Our target is a glycosyltransferase 2-like protein from an uncultured Caudovirales phage, possibly a single domain of it. The site is a β-strand and the helices beside it, and we approach it with a 68-residue minibinder.

Target sequence: MTLSILICSLHKRSGMMRGLVDELRRQINGSEEVEILTHVDGGEISTGNKRNTLVNIARGTYVVHVDDDDEVASDYVSSILEAAKQDTDAIVFNGIMTTDGLNPKKWYISKDLPYKSEIRNGQEIYLRYPNHIVPIKRRIALQVPFENKYREEDYNFATQLHKRELIKTETKIDKELYTYKFVNHK

Starting binder: MKIEDGKLILDKDEYSEKDWNKALEIIEEANKKFFYIERFDKNKVTIYLKEEDLEEFKELLEEIKKEQ

The predicted pose of the binder on its target:
């Protein structure tokens, strides 16, 4: 088992989660290299604790979280499996953030990047160090439990990975494989 | 469908495509009510449930077999 894809959700969001699972299963196409784990409840368990449970029962050499309201590129699984052959601590890729389906902004992740934004060619871009949406070795993920929180558990996870320098090597995929769909609630 | 160590295990190879899709729809509908974890691995779906919910879930899925 090379990759475990981990998805937390809620009963009321289960339709959206099923759409994501169906897409991932199409990409996996019967491969024995990938599993999907979901953890769904009514909100009784924090997002952080759900993520921890899924990491603990995962069978993959690599684990990665995918948020139930986000999208993955059609070559997400195949690109990650190819990169996994390098056997590095992390597999990083690029992505897009949209706000209410509009205003796409690119983001870049690497162990050697800071957490900031900047202007590149007149466009705002985001720079990040590895976080929960980056495939990482399960043995490393186990060293950084998510906090028992419904929100911002991902920020602390990424901060601890970075501060403790737990990712020593990475493979870079120069593709936009993930769309972070931010919804502006007024 | 089989039950192993308090888990429901569905194997796609034991179902027609139509009946498999119906099974997934039943699981999705029940998911609005029950707390669980799902594992999708190749052609299998393993459902981890509370012991108290296992029998009710099993009965919902057994209706698919009767329709063959």
């Amino acid at each position: 088992m090379t990759l475990s894809i981990l998805i937390c959700s809620l009963h009321k969001r289960s339709g959206m989660m099923r759409g994501l699972v169906d897409e991932l299963r199409r990409q996996i196409n019967g491969s024995e290299e990938v599993e999907i784990l979901t953890h769904v409840d009514g909100g009784e368990i924090s997002t952080g604790n759900k993520r921890n449970t899924l990491v603990n029962i995962a069978r993959g050499t690599y684990v990665v979280h995918v948020d139930d309201d986000d999208e993955v590129a059609s070559d997400y699984v195949s690109s990650i499996l190819e990169a996994a052959k390098q056997d590095t601590d992390a597999i990083v890729f690029n992505g897009i953030m949209t706000t209410d389906g509009l205003n796409p902004k690119k983001w870049y992740i690497s162990k050697d990047l800071p957490y900031k934004s900047e202007i590149r060619n007149g466009q705002e871009i985001y720079l990040r160090y590895p976080n929960h949406i980056v495939p990482i070795k399960r043995r490393i993920a186990l060293q950084v439990p998510f906090e028992n929180k419904y929100r911002e558990e991902d920020y602390n996870f990424a901060t601890q990975l970075h501060k403790r320098e737990l990712i020593k090597t990475e493979t870079k995929i120069d593709k936009e494989l993930y769309t972070y769909k931010f919804v502006n609630h007024k | 469908m089989k039950i192993e160590d308090g888990k429901l295990i569905l194997d796609k190879d034991e179902y027609s495509e139509k009946d498999w899709n119906k099974a997934l729809e039943i699981i999705e509908e029940a998911n609005k009510k029950f707390f669980y974890i799902e594992r999708f691995d190749k052609n299998k779906v393993t459902i981890y449930l509370k012991e108290e919910d296992l029998e009710e879930f099993k009965e919902l899925l057994e209706e698919i077999k009767k329709e063959q």

The target's strand runs from Val34 to Asp41. One neighbouring helix presents His11, Arg18, Val21, Asp22 and Arg25; another presents Leu54 and Ile57, with Arg59 in the loop beyond. The binder lays its third strand along the target's, making backbone hydrogen bonds at binder positions 36, 38 and 40, while its first helix reaches target Arg18 and His11.

Every structure and binding effect we will see is computed; none is measured. Each variant modifies the working design, the best one so far, and is compared with it.

## Variant 1: E28R

We begin with E28R, in the binder's first helix, and the modelled interaction is essentially unchanged. Glu28 rests against target Arg18, and arginine does too, although that brings two positive charges together. Binder Glu38 also loses its salt bridge to Arg18. The contacts don't explain why this costs so little. We stay with the starting design.

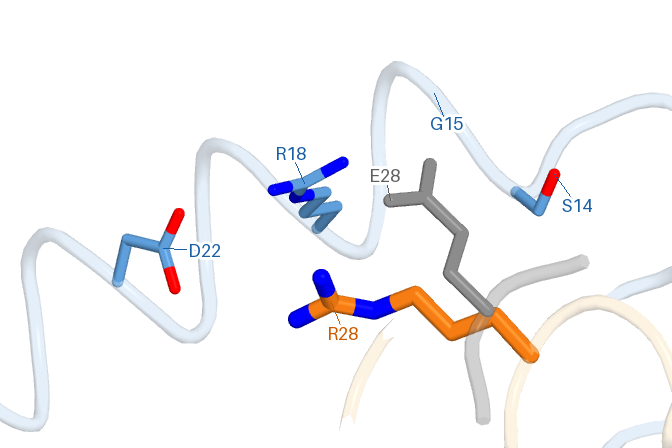
E28R beside target Arg18 and Asp22, with the old side chain gray, the new one orange and target residues blue. Only one of the repeated predictions is pictured each time, with dashes for its possible hydrogen bonds; a bond that most other predictions lack is treated as absent in the text.

## Variant 2: R39E, F40A

With R39E and F40A, both in the third strand, the modelled interaction gets much weaker. In the working design, Arg39 forms a salt bridge with target Glu35, lies against Leu37 and Arg59, and hydrogen-bonds to the backbone of Ile57. Phe40 covers target Val21, Arg25 and Ile36. The variant has no reliable pose, so we can only infer the cause: glutamate would face another acid, and alanine would leave a greasy patch bare. We keep neither.

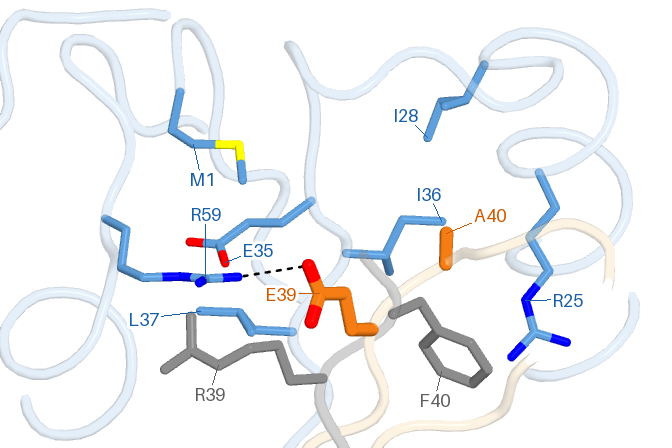
R39E and F40A with target Arg25, Glu35, Ile36, Leu37 and Arg59.

## Variant 3: I37S, R39N

Next come I37S and R39N, in the same strand. The modelled interaction weakens sharply, and the binder cannot be placed with confidence. Ile37 normally sits against target His39 and Ile57, a surface that small, polar serine would cover poorly. Asparagine lacks the charge and reach that Arg39 offers target Glu35. Either loss could be responsible, and both changes are dropped.

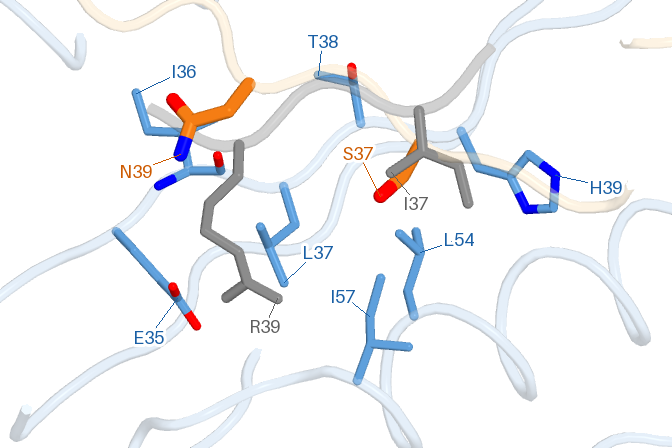
R39N and I37S with target Glu35, Leu37, His39 and Ile57.

## Variant 4: F35P

F35P, in the loop leading into the third strand, makes the modelled interaction stronger. Phenylalanine touches target His39, Asp41 and Ile45, whereas proline touches only Asp41. The gains lie elsewhere: binder Tyr36 meets target His11, Ile37 reaches Leu54, and Glu28 trades its packing on Arg18 for a salt bridge, although binder Asn31 leaves target Val40. A compact, rigid residue may let the neighbouring strand settle better. This becomes the working design.

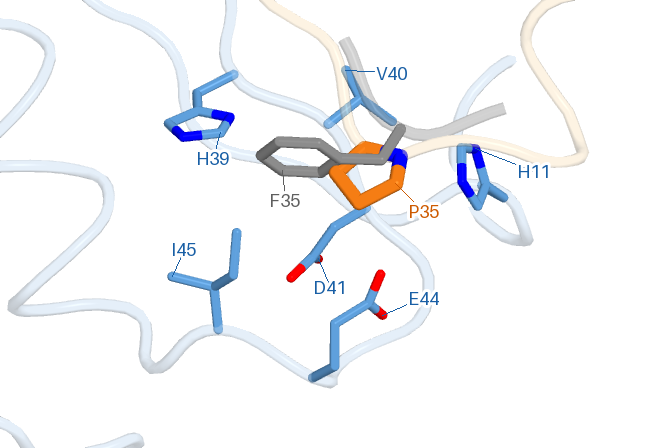
F35P with target His11, His39, Asp41 and Ile45.

## Variant 5: K32S, K33N, F34L, P35Q

Changing the end of the helix and the loop with K32S, K33N, F34L and P35Q gives a weaker modelled interaction. Ser32 gains a backbone hydrogen bond to target Gly42, Asn33 only grazes Glu44, and Leu34 preserves a backbone bond to His11. Gln35 extends to target Ile45, as phenylalanine did, while binder Tyr36 loses a backbone bond to target His39. Giving up the compact proline may be the cost, but four changes share the result. None is kept.

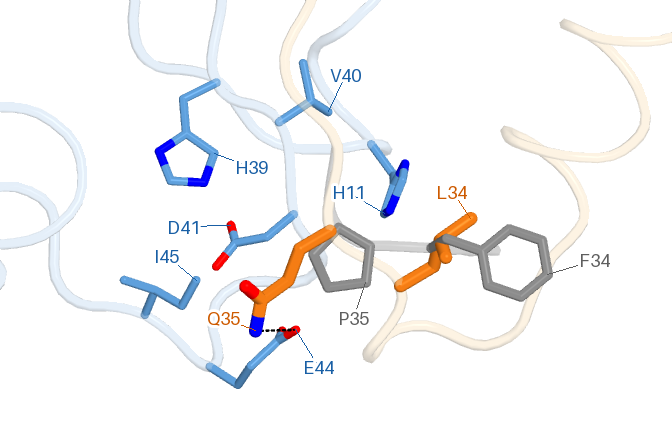
P35Q and F34L with target His11, Asp41, Glu44 and Ile45.

## Variant 6: D41L

At the far end of the third strand, D41L leaves the modelled interaction about level. Binder Asp41 has a salt bridge to target Arg59 but also sits near the acidic Glu35. Leucine gives up both the attraction and the repulsion and leans on target Met1, so the effects may cancel. The aspartate stays.

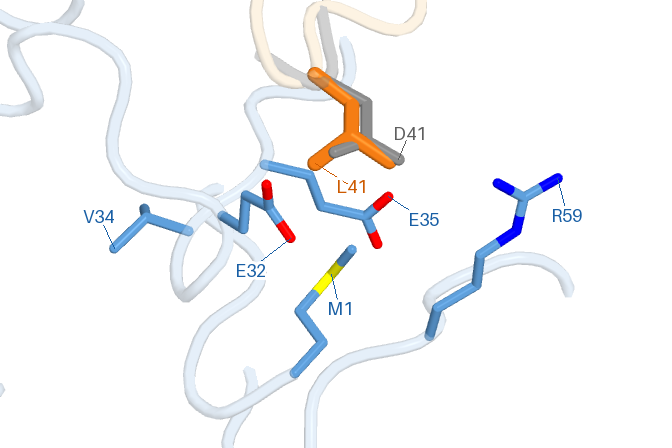
D41L with target Met1, Glu35 and Arg59.

## Variant 7: E28Y, Y36M

When we pair E28Y in the helix with Y36M in the strand, the modelled interaction strengthens. Tyr28 replaces the salt bridge to target Arg18 with packing, as suits a ring beside a flat guanidinium group, and hydrogen-bonds to Asp22. Met36 retains the backbone pairing with target Val40 but sheds tyrosine's other contacts there and with His11 and His39. Binder Phe34 also loses its bond to target His11, and Ile37 its contact with Leu54. The visible gain is at position 28, though we cannot divide the credit. Both changes go forward.

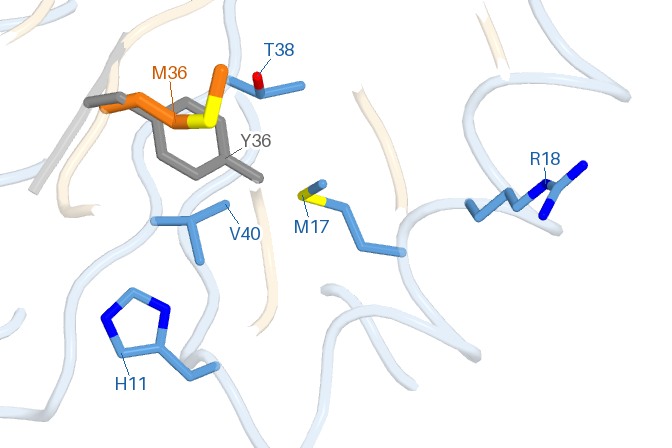
Y36M with target His11, Thr38 and Val40.

## Variant 8: Y28Q, R39Y

Now take Y28Q with R39Y: the modelled interaction is far weaker. Gln28 still lies on target Arg18 but loses the bond to Asp22. Tyr39 packs against target Leu37 and Ile57, yet makes neither the salt bridge to Glu35 nor the bond to the Ile57 backbone. That suggests bulk alone cannot replace arginine's polar contacts, although position 28 may contribute. We discard the pair.

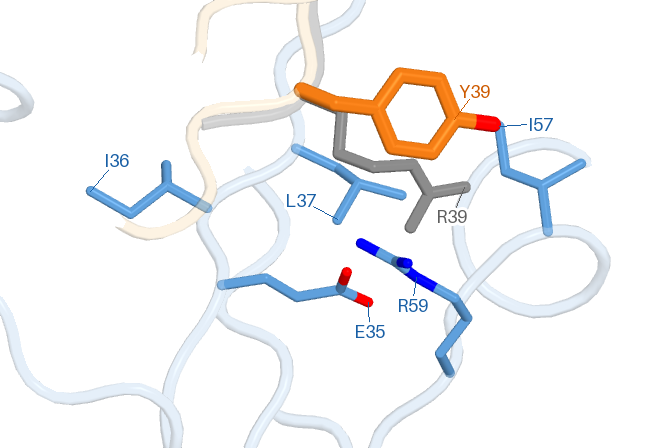
R39Y with target Glu35, Leu37, Ile57 and Arg59.

## Variant 9: E25K, Y28E, K33N, F34L

E25K, Y28E, K33N and F34L, along the helix and into the loop, hardly move the modelled interaction. Position 25 makes no lasting contact with either side chain, and positions 33 and 34 only brush target His11. Glu28 stays on target Arg18 without the Asp22 bond, and binder Glu38 loses a bond to Thr38. New contacts, from binder Pro35 to target His11 and Tyr48 to Ile57, may compensate. Tyr28 therefore looks replaceable here, but the working design stands.

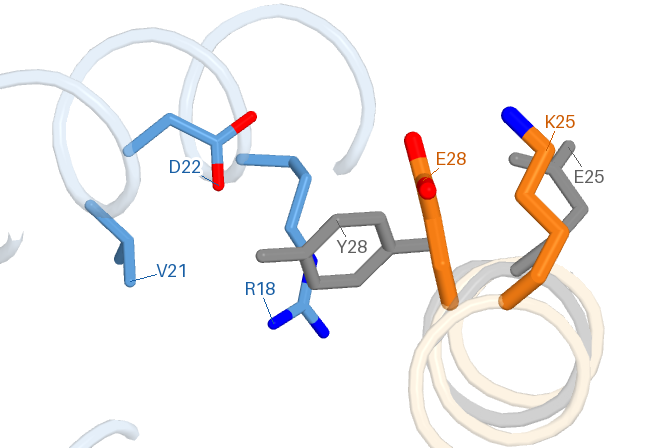
Y28E and E25K with target Arg18, Val21 and Asp22.

## Variant 10: E25Y, Y28D, K33L, P35L

In the same region, E25Y, Y28D, K33L and P35L weaken the modelled interaction. Tyr25 finds no stable partner, and Leu33 merely skims target His11. Asp28 exchanges the Asp22 bond for a salt bridge to target Arg18, and Leu35 spreads across target His39, Asp41, Glu44 and Ile45. These added contacts bring no net benefit. A larger residue at 35 again accompanies a setback, though it is not tested alone. We carry nothing forward.

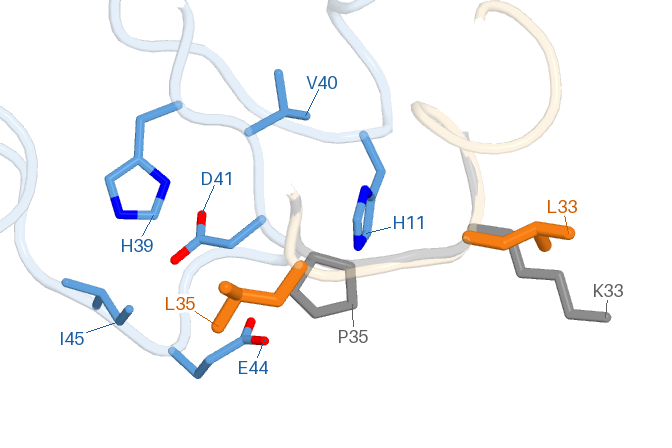
P35L and K33L with target His11, His39, Asp41, Glu44 and Ile45.

## Variant 11: L24I, E38V, F40Y, T46I

Combine L24I in the helix, E38V and F40Y in the third strand, and T46I in the fourth, and we get a stronger modelled interaction. Ile24 now reaches target Arg25. Val38 loses glutamate's extra hydrogen bond to target Thr38 but keeps the backbone pairing, and β-branched residues suit strands. Tyr40 covers the same patch as phenylalanine, while Ile46 just grazes target Arg59.

Binder Tyr28 also settles onto target Val21 and Asp22, and Asn31 returns to Val40. Closer packing between the helices is a plausible reason, with no single change to credit. All four enter the working design.

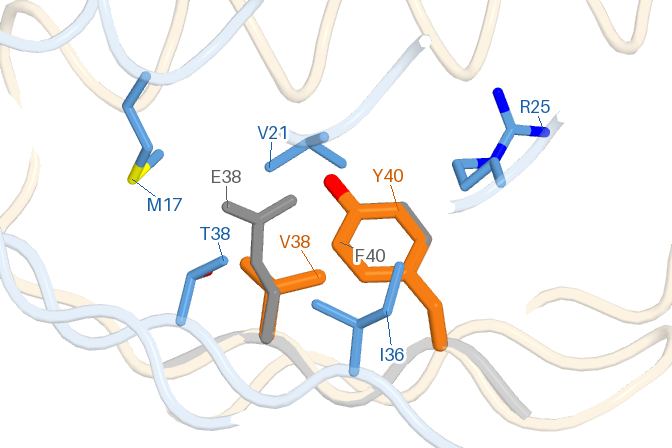
F40Y and E38V with target Val21, Arg25, Ile36 and Thr38.

## Variant 12: K33R, F34Y, Y40W, D41A

After K33R, F34Y, Y40W and D41A, the modelled interaction is much as before. Positions 33 and 34 remain at the fringe, near target His11. Trp40 fits the Val21, Arg25 and Ile36 patch and adds a hydrogen bond to target Thr38, while Ala41 gives up the bridge to Arg59. Binder Lys42 gains target Gly30, but Ile24, Pro35 and Ile37 each lose a contact. There seems to be room for a larger ring at 40, with no overall gain, so we keep the working design.

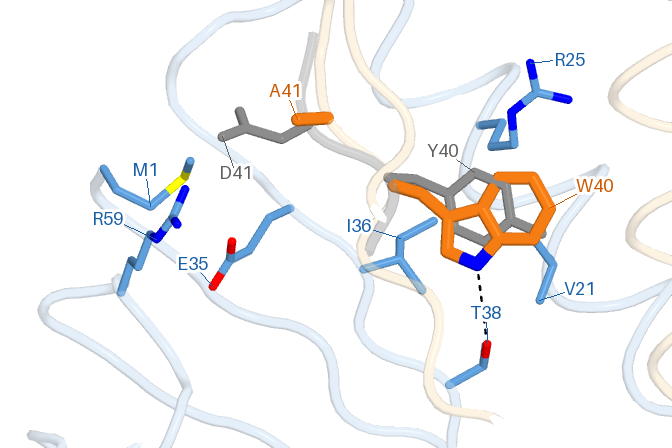
Y40W and D41A with target Val21, Arg25, Ile36, Thr38 and Arg59.

## Variant 13: Y28Q, P35S, Y40M, K42T

Y28Q, P35S, Y40M and K42T together hold the modelled interaction roughly steady. Gln28 keeps target Arg18 and Val21 but releases Asp22, and Met40 packs only on Val21. In return, little Ser35 hydrogen-bonds to target His11 and Glu44. Thr42 swaps lysine's salt bridge with target Glu32 for contacts with Gly30 and the Ser31 backbone, and binder Asp41 loses its bridge to Arg59.

We adopt none of these. Still, Y28Q is tolerated here, which points toward R39Y as the trouble in variant 8.

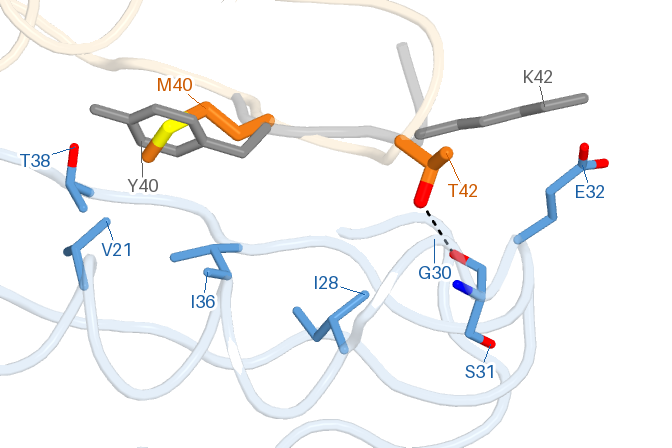
Y40M and K42T with target Val21, Gly30, Ser31, Glu32 and Ile36.

## Variant 14: D13E, N21E

D13E in a loop and N21E in the first helix make no appreciable difference to the modelled interaction. Neither original residue holds onto the target. Glu13 doesn't either, while Glu21 forms a salt bridge with target Arg25. Perhaps water competes for a charge pair at the rim. We leave both out.

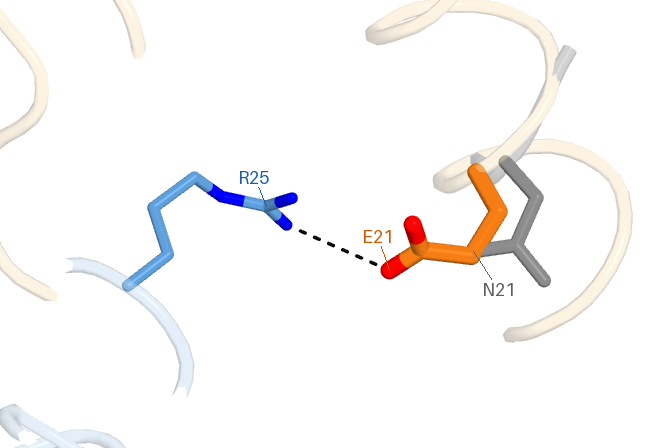
N21E with target Arg25.

## Variant 15: W20F, E25Y, M36H, V38L

With W20F and E25Y in the helix, and M36H and V38L in the strand, the modelled interaction becomes substantially weaker. Position 20 still only brushes target Arg25. His36 and Leu38 preserve the strand pairing, and His36 adds packing on target Val40. But Tyr25 loses the salt bridge that Glu25 makes with target Arg18 in the current working design. Binder Ile24 leaves Arg25, and Tyr28 loses Val21 and its bond to Asp22. The binder's helix seems to be unseated, by which change we cannot say. All four are set aside.

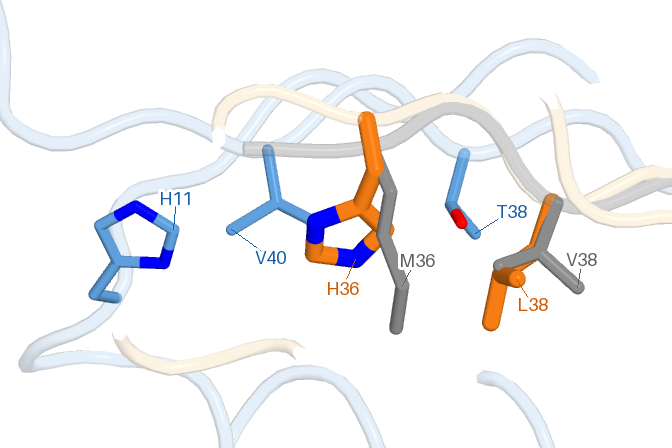
M36H and V38L with target His11, Thr38 and Val40.

## Variant 16: K66I

K66I, in the binder's second helix, has no notable effect on the modelled interaction. Neither lysine nor isoleucine makes a lasting contact with the target, so the added hydrophobic surface has no partner there. We retain Lys66.

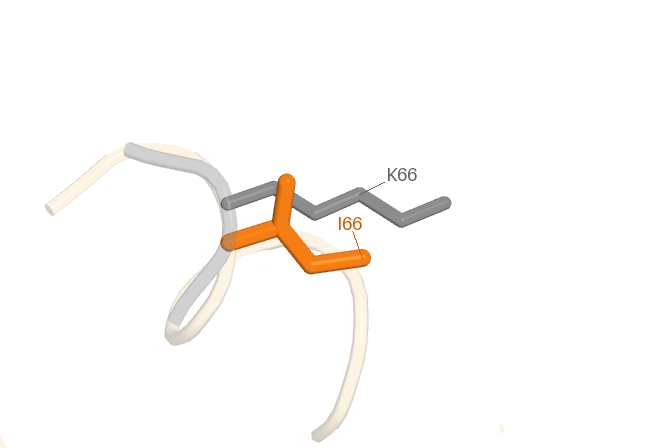
K66I, with no target residue near enough to draw.

## Variant 17: Y28R, E29A, R39T, D41P

Y28R and E29A in the helix, with R39T and D41P in the strand, leave the modelled interaction greatly weakened, with no dependable pose. Arg28 would replace a ring that contacts target Arg18, Val21 and Asp22, though arginine was tolerated there in variant 1. Glu29 only grazes Arg18 to begin with. The likelier causes are threonine, which lacks Arg39's reach and charge, and proline, which may distort the strand. The working design stays.

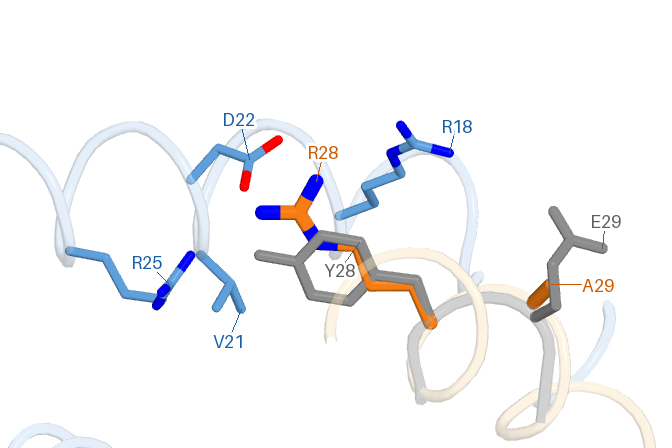
Y28R and E29A, overlaid on the working design's pose, with target Arg18, Val21, Asp22 and Arg25.

## Variant 18: I37V, V38L, R39N, Y40R

Rewriting the strand with I37V, V38L, R39N and Y40R also makes the modelled interaction much weaker, and no trustworthy pose emerges. Valine would offer less to target His39, Leu54 and Ile57, and leucine gives up β-branching opposite Thr38. Asn39 cannot supply the salt bridge to target Glu35, while Arg40 would put a positive charge beside Arg25. Any of these may contribute, and none is kept.

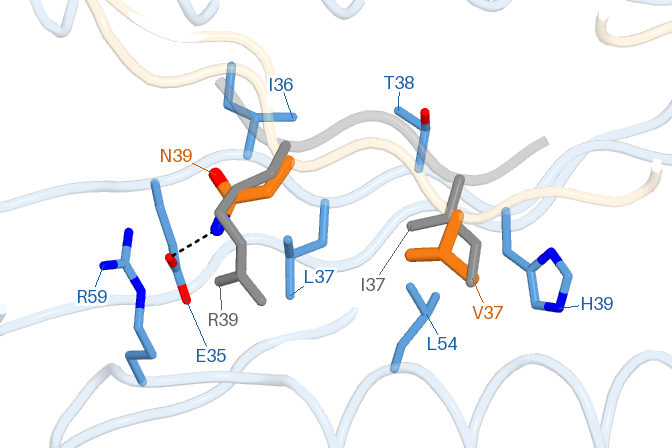
I37V and R39N with target Glu35, Leu37, His39, Leu54 and Arg59.

## What the predictions favor

The best design is variant 11, carrying L24I, E28Y, F35P, Y36M, E38V, F40Y and T46I. Its modelled interaction is much stronger than the starting design's, and its interface is predicted with confidence.

Final binder: MKIEDGKLILDKDEYSEKDWNKAIEIIYEANKKFPMIVRYDKNKVIIYLKEEDLEEFKELLEEIKKEQ

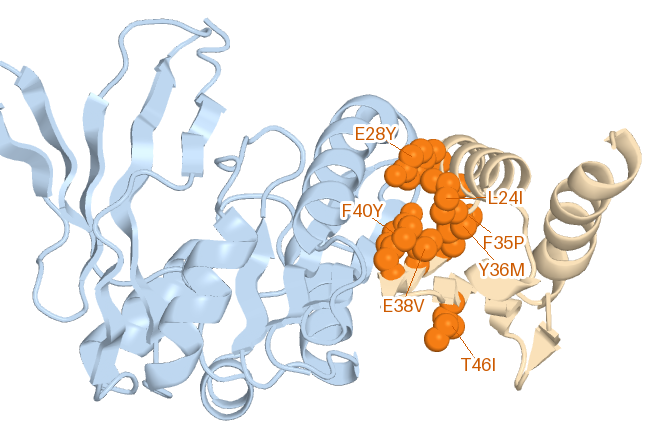
The final complex, with the target pale blue, the binder pale orange and side chains that differ from the start as orange spheres.

For this target, the predictions favor a binder strand paired through positions 36, 38 and 40 with target Val40, Thr38 and Ile36. They favor arginine at binder position 39, reaching target Glu35 and the Ile57 backbone. Every variant that replaces it is predicted to bind far more weakly, though each carries other changes too. On either side, they favor hydrophobic cover: isoleucine at 37 against target His39, Leu54 and Ile57, and a large side chain at 40 over Val21, where aromatic rings or methionine fit.

In the binder's loop, position 35 does best small, with proline the only change to help on its own. The helix is favored lying close to target Arg18, Val21 and Arg25, as it does with Ile24, Glu25 and Tyr28, although position 28 accepts several side chains. Binder positions 33, 34, 41 and 42 look fairly forgiving.

The predictions argue against replacing Arg39, and more tentatively against bulk at 35, leucine at 38, smaller residues at 37, and alanine or arginine at 40. They give little reward for an extra salt bridge at the rim or for hydrophobic surface away from the target.